# A minibinder on the helical face of a YlbF family regulator

The binder covers a helical surface of a YlbF family regulator from Clostridia, where methionine, leucine and aromatic side chains lie among glutamines and charged residues. The binder itself is a 63-residue miniprotein with three helices.

Target sequence: MDILNKAQELADALEKSDELRNLREAEKTMQSDKQAMKLMNDFRVKQLEVYNMQVAGEEPSDQLTEELDQLREKLQENLFIMDYLSAQEKVGKILEQINNIISQVLHGDSCNGNSCASCSGCN

Starting binder sequence: SRRGEIRRKIEEALRAAESEGGEEAEAARAAYRRFLRELDRAEDEDIEFVYFDFRIAFYLYNN

At the outset, binder helix 3 lies across target M40, F43, L75 and L85, helix 2 meets target Q47 and Y51, and helix 1 approaches target E89 and E96. All structures and effects on binding described here come from computation and have yet to be tested by experiment. Each mutant is built on, and compared with, the best design so far, called the baseline.

## Helix 2 and the adjoining hydrophobic patch

R34D+F35L changes binder residues that rest against target Y51 and Q47, respectively. The pair is predicted to be deleterious. D34 still meets Y51, but L35 only grazes Q47, and the hydrogen bonds from binder R37 to target Y51 and from binder D53 to Q47 disappear. The smaller side chains may support this edge less well, though their effects cannot be separated.

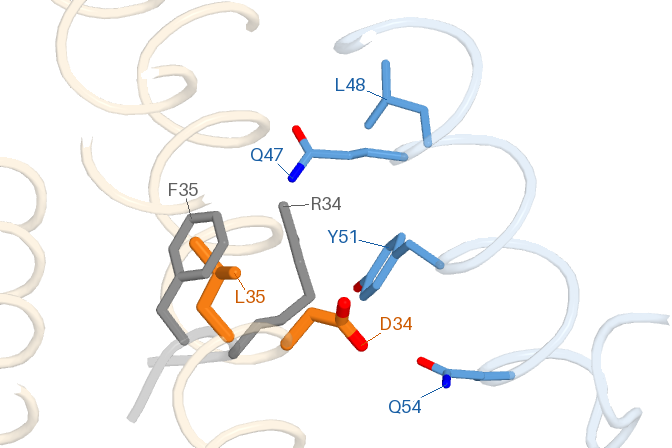
R34D+F35L beside target Q47, L48, Y51 and Q54, with old side chains in gray, new ones in orange and target residues in blue. These views use one predicted model apiece and draw its polar contacts as dashes; the discussion ignores those that don't recur across predictions.

On helix 3, F52M replaces a ring nestled among target R72, L75, Q76 and L85. This mutation is predicted to be beneficial and enters the baseline. Methionine keeps the same partners while helix 2 rearranges its contacts: binder A27 and A30 settle against target Y51, R34 leaves that ring and hydrogen-bonds to target Q47, and F35 and R37 lose their earlier interactions. The flexible side chain may allow the binder to seat differently.

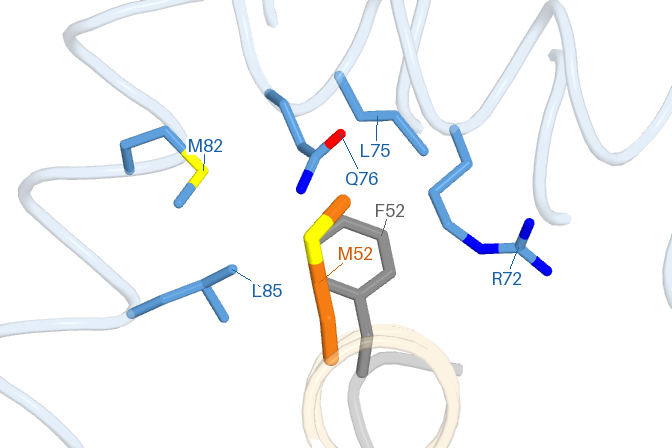
F52M among target R72, L75, Q76, M82 and L85.

Binder R34 now hydrogen-bonds to target Q47 and Q54 and leans on V50, whereas R37 only brushes Q54. Replacing both, in R34Q+R37Q, is predicted to be deleterious. Q34 lies against target Y51, Q37 has no stable partner, and the binder shifts, losing helix 3 contacts with target L75 and L85. Glutamine plausibly lacks the reach that lets arginine bridge the target amides.

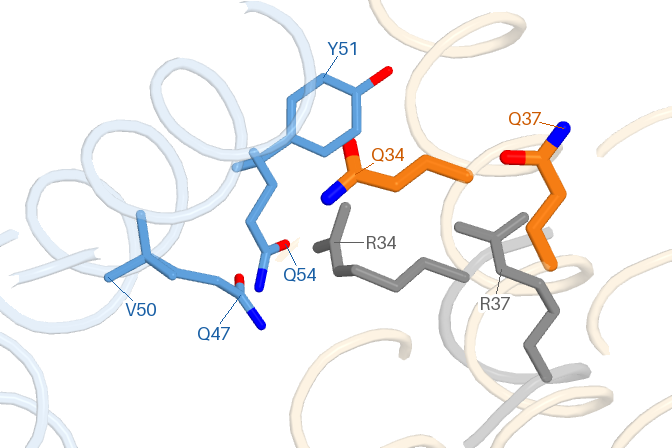
R34Q+R37Q with target Q47, V50, Y51 and Q54.

## Helix 3 and its flanking contacts

R55A+N63L truncates an arginine that lies along target L85 and Q88 and hydrogen-bonds to the L85 backbone, and replaces a terminal residue that scarcely reaches target E27. The predicted effect is strongly deleterious. A55 hardly meets its former partners, L63 only skims target Q31, and binder Y51 loses its hold on target E89. Loss of the long arginine is the likelier cause, since N63 made so little contact.

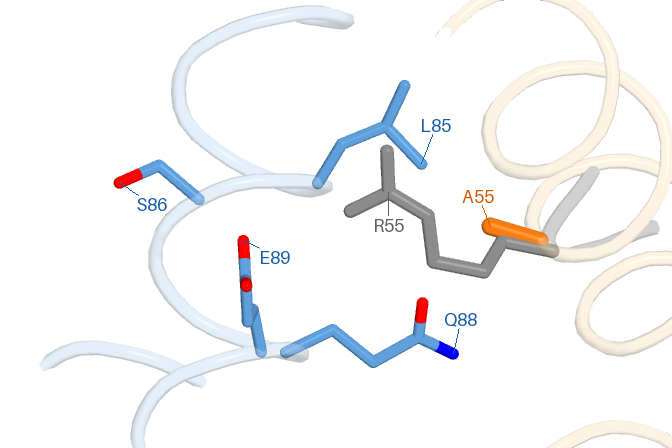
R55A beside target L85, S86, Q88 and E89.

R8K+D53I alters salt bridges from binder R8 to target E96 and from binder D53 to target R72; D53 also touches target F43. The mutant is predicted to be strongly deleterious, and no reliable binding arrangement emerges. Lysine preserves a positive charge whereas isoleucine removes the counter-charge to R72, so suspicion falls mainly on D53I.

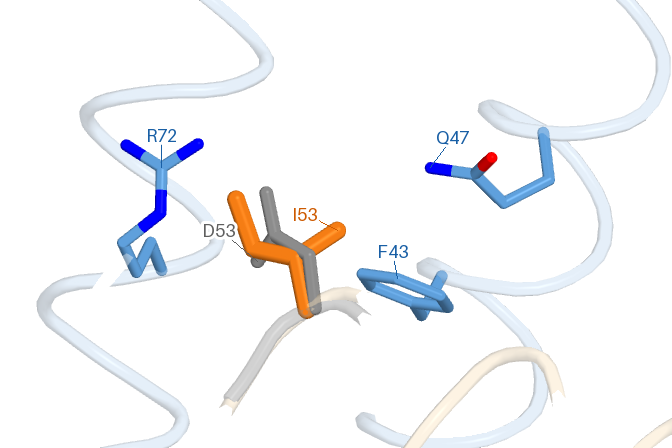
D53I laid onto the earlier design's pose, with target F43, Q47 and R72.

In A27R+L60V, the original alanine touches target Y51, and the leucine contacts target M40, F43 and R44. Together the mutations are predicted to be beneficial, and both are carried forward. R27 stretches across target L48 and Y51, V60 rests on R44 and hydrogen-bonds to it through the backbone, and binder A57 meets F43. Broader coverage by helix 2 and closer seating of helix 3 could each contribute.

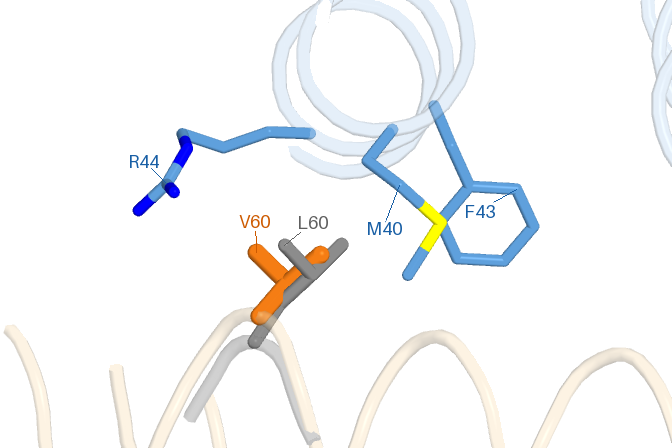
L60V with target M40, F43 and R44.

Binder A30 sits against target Y51 with a backbone hydrogen bond to Q54, while R55 engages target L85 and forms a salt bridge with E89. Changing them in A30R+R55L is predicted to be highly deleterious. L55 contacts L85 and Q88 but cannot supply arginine's polar bonds. R30 retains Y51, yet binder R27 loses its packing and R34 its bond to target Q47. Both crowding on helix 2 and lost charge pairing are plausible causes.

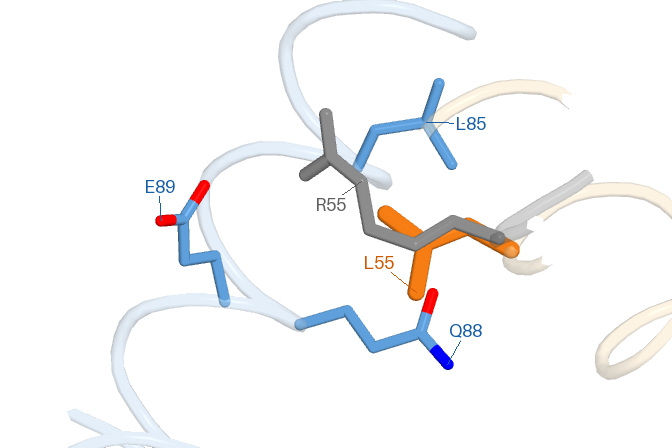
R55L beside target L85, Q88 and E89.

A30N+M52Y changes the same alanine along with the methionine lodged among target R72, L75, Q76 and L85. A strongly deleterious effect is predicted, and the binder cannot be placed with confidence. Burying a tyrosine hydroxyl beside the leucines may be costly, or asparagine may fit poorly where alanine approached the target closely.

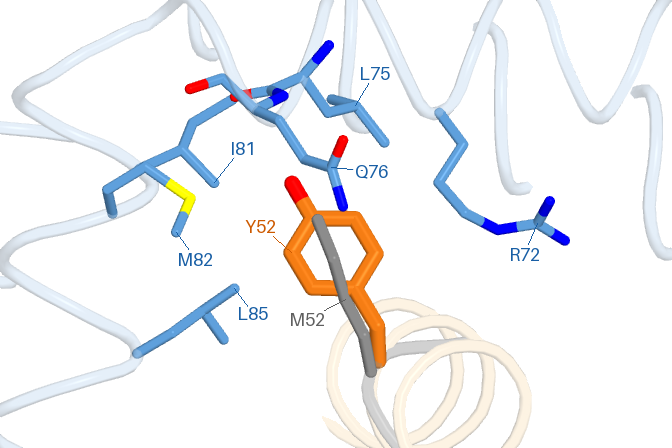
M52Y with target R72, L75, Q76, I81, M82 and L85.

Y59Q removes a ring that contacts target E27, M30, M40 and Y84, together with a hydrogen bond to target Q31. On its own, this mutation is predicted to be severely deleterious, leaving no dependable model of the complex. Glutamine can form hydrogen bonds, but probably cannot replace a broad aromatic face among the methionines.

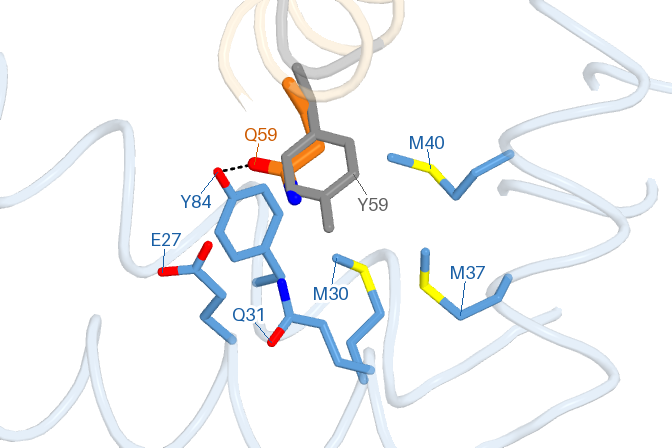
Y59Q among target E27, M30, Q31, M37, M40 and Y84.

E26A+V60N replaces a glutamate at the fringe of target Y51 and the valine beside target R44. The result is predicted to be neutral, so the baseline stands. N60 preserves the R44 interactions and adds a hydrogen bond to the target M40 backbone, while binder R27 and M52 lose some packing. These changes may offset one another, and position 60 appears to tolerate a polar residue.

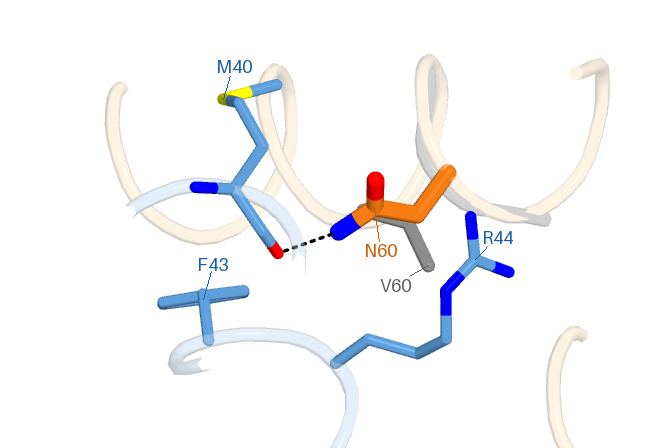
V60N beside target M40, F43 and R44.

R37V+I56Y combines a change at the margin of target Q54 with one in the middle of target M40, F43, L75 and L85. It is predicted to be strongly deleterious, with no trustworthy placement of the binder. Because R37 is peripheral, the simplest inference is that tyrosine is too bulky for the space isoleucine fills.

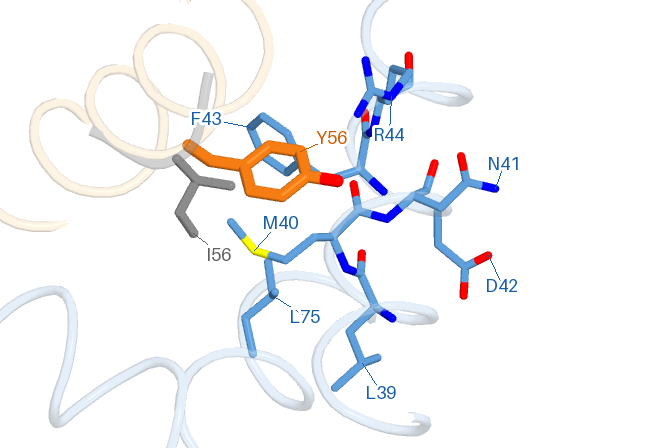
I56Y laid onto the earlier design's pose, with target residues including M40, F43, R44 and L75.

In R27M+Y59Q, the binder gives up the arginine across target L48 and Y51 and the tyrosine among target E27, M30, Q31, M40 and Y84. The prediction is again strongly deleterious. M27 keeps arginine's partners, but Q59 retains only M30, M40 and Y84, and binder Y51 disengages from target E89. Given its effect alone, Y59Q could account for the decline.

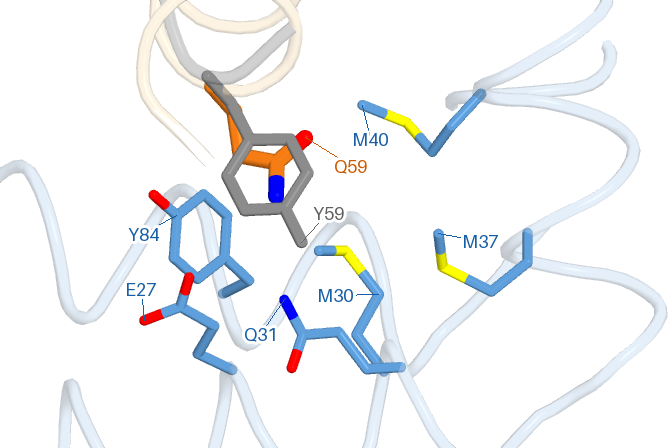
Y59Q in the double mutant, with target E27, M30, Q31, M37, M40 and Y84.

E23L+M52F replaces a glutamate with no lasting target contact and restores the original ring where methionine meets target R72, L75, Q76 and L85. The combination is predicted to be beneficial and becomes the baseline. F52 keeps those partners and adds target M82, while L23 lightly brushes target Y51. Since the reverse change at 52 was favored earlier, phenylalanine is not simply superior: the intervening mutations may have altered its fit, or E23L may supply the gain.

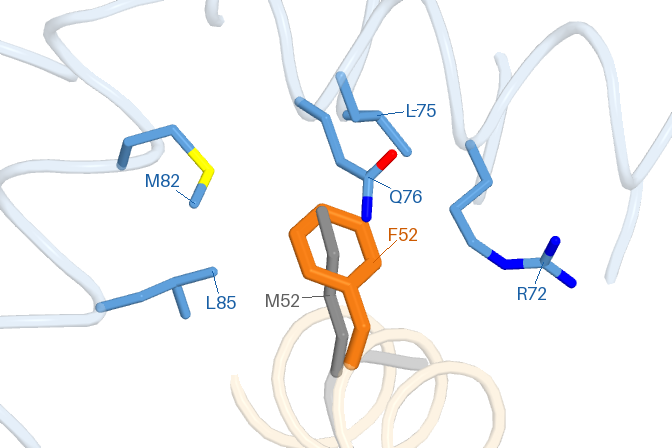
M52F among target R72, L75, Q76, M82 and L85.

Y59E puts a carboxylate in place of the ring that spans target E27, M30, M40 and Y84 and bonds to Q31. This is predicted to be highly deleterious. E59 touches M40 and Y84 and hydrogen-bonds to target Y84 and Q88, but loses E27, M30 and Q31. As with glutamine, polar bonding seems a poor substitute for aromatic packing.

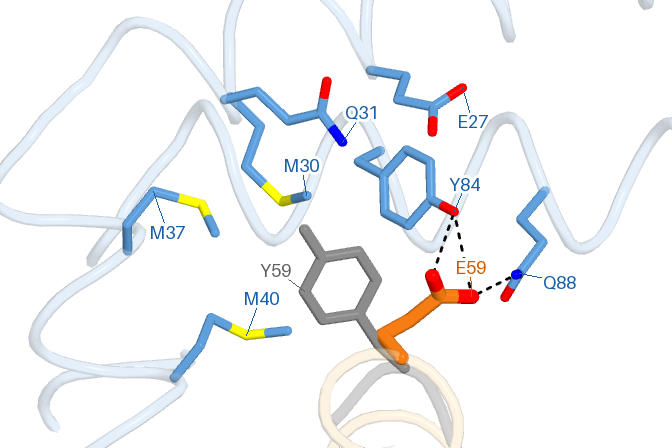
Y59E with target E27, M30, Q31, M37, M40, Y84 and Q88.

A57L enlarges a small side chain facing target F43, and is predicted to be deleterious. Leucine keeps F43 and also reaches target Q47, so the contacts alone do not explain the decline. Space between the helices may be limited.

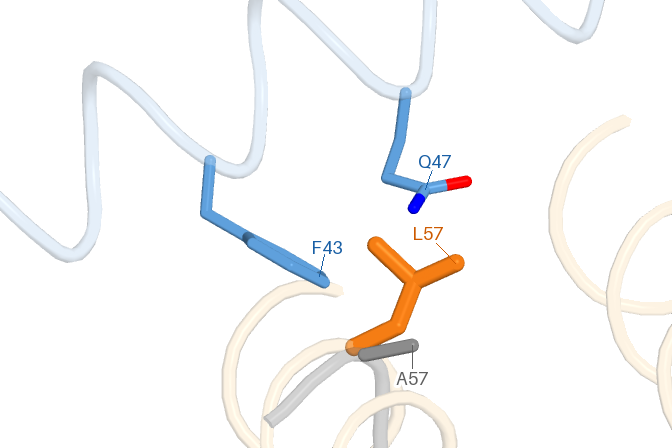
A57L beside target F43 and Q47.

F58Y adds a hydroxyl to a ring that only skirts target Q88. The predicted effect is strongly deleterious. Y58 makes no persistent contact with the target, and so small a change at the interface leaves the size of the penalty unexplained.

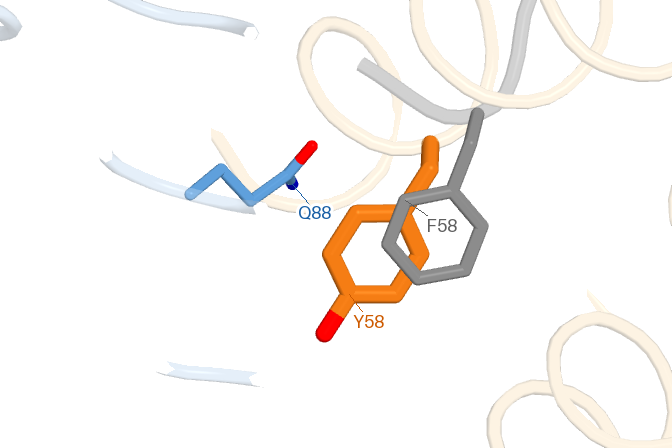
F58Y with target Q88.

I56R introduces a charge where isoleucine sits among target M40, F43, L75 and L85. It is predicted to be severely deleterious, and the bound arrangement becomes uncertain. Taken with the tyrosine-containing mutant, this suggests that the site needs a compact, nonpolar side chain.

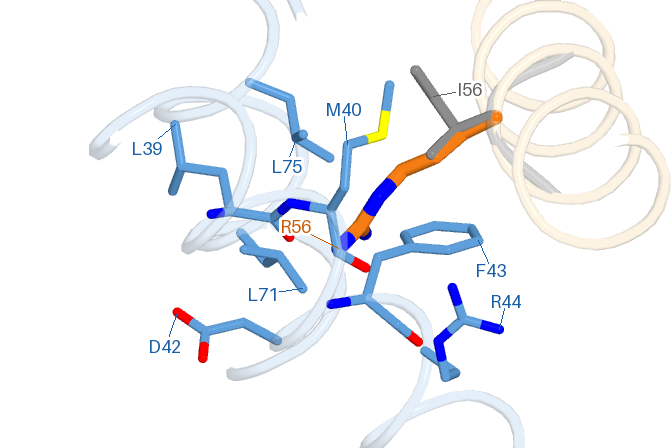
I56R with target residues including M40, F43, R44, L71 and L75.

## The edge around target Y51

R27S+R34M removes the arginine covering target L48 and Y51 and the one engaging target Q47, V50 and Q54. The pair is predicted to be strongly deleterious. S27 scarcely reaches target R44 and L48, and M34 moves onto Y51 without the former hydrogen bonds. Reduced coverage and lost polar anchoring may both weaken this edge.

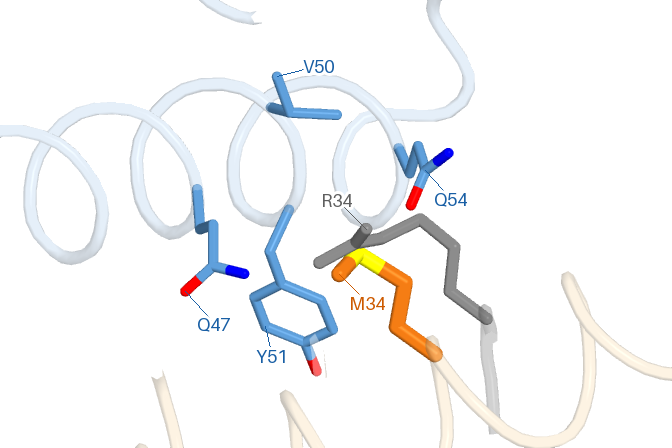
R34M beside target Q47, V50, Y51 and Q54.

R27Y exchanges the arginine over target L48 and Y51 for an aromatic residue. The mutation is predicted to be neutral and is not retained. Y27 covers the same residues, and binder V60 gains contact with target M40. Side-chain surface therefore seems to matter more than charge at position 27.

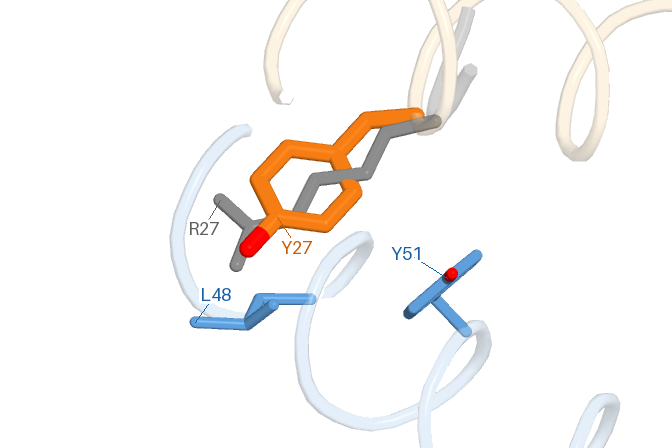
R27Y with target L48 and Y51.

## The interface as a whole

The best design is the baseline established by E23L+M52F. Because position 52 has reverted, it differs from the start by E23L+A27R+L60V. Together these mutations are predicted to be strongly beneficial, and the interface is modelled with confidence.

Final binder sequence: SRRGEIRRKIEEALRAAESEGGLEAERARAAYRRFLRELDRAEDEDIEFVYFDFRIAFYVYNN

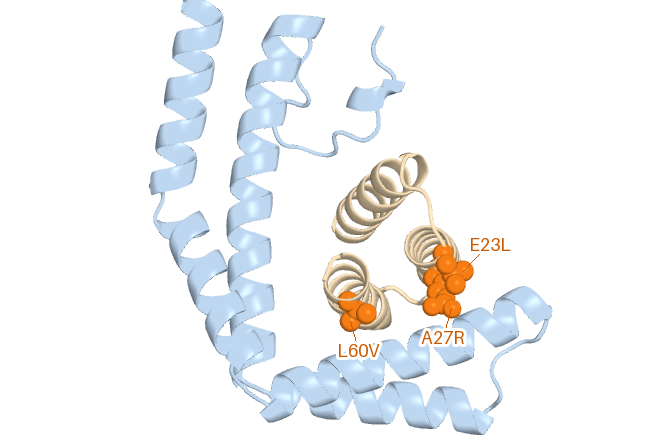
The final complex, with the target in pale blue, the binder in pale orange and side chains that differ from the start as orange spheres.

The predictions favor an interface carried by binder helix 3. It presents a compact hydrophobic I56 to target M40, F43, L75 and L85, an aromatic Y59 to the site around target M30 and Y84, and phenylalanine or methionine at 52, depending on context. Alanine is preferred to leucine at 57, and phenylalanine to tyrosine at 58, while position 60 appears to accept valine or asparagine.

Around this core, the favored designs keep binder D53 paired with target R72, R55 beside target L85 and E89, and R34 bridging target Q47 and Q54. They also place a small residue at 30 and a large one, arginine or tyrosine, at 27 against target Y51. These peripheral preferences rest mostly on double mutants and are less certain. The predictions argue against bulk or charge at 56, against trading the ring at 59 for a smaller polar group, and against removing the polar anchors that border the hydrophobic patch.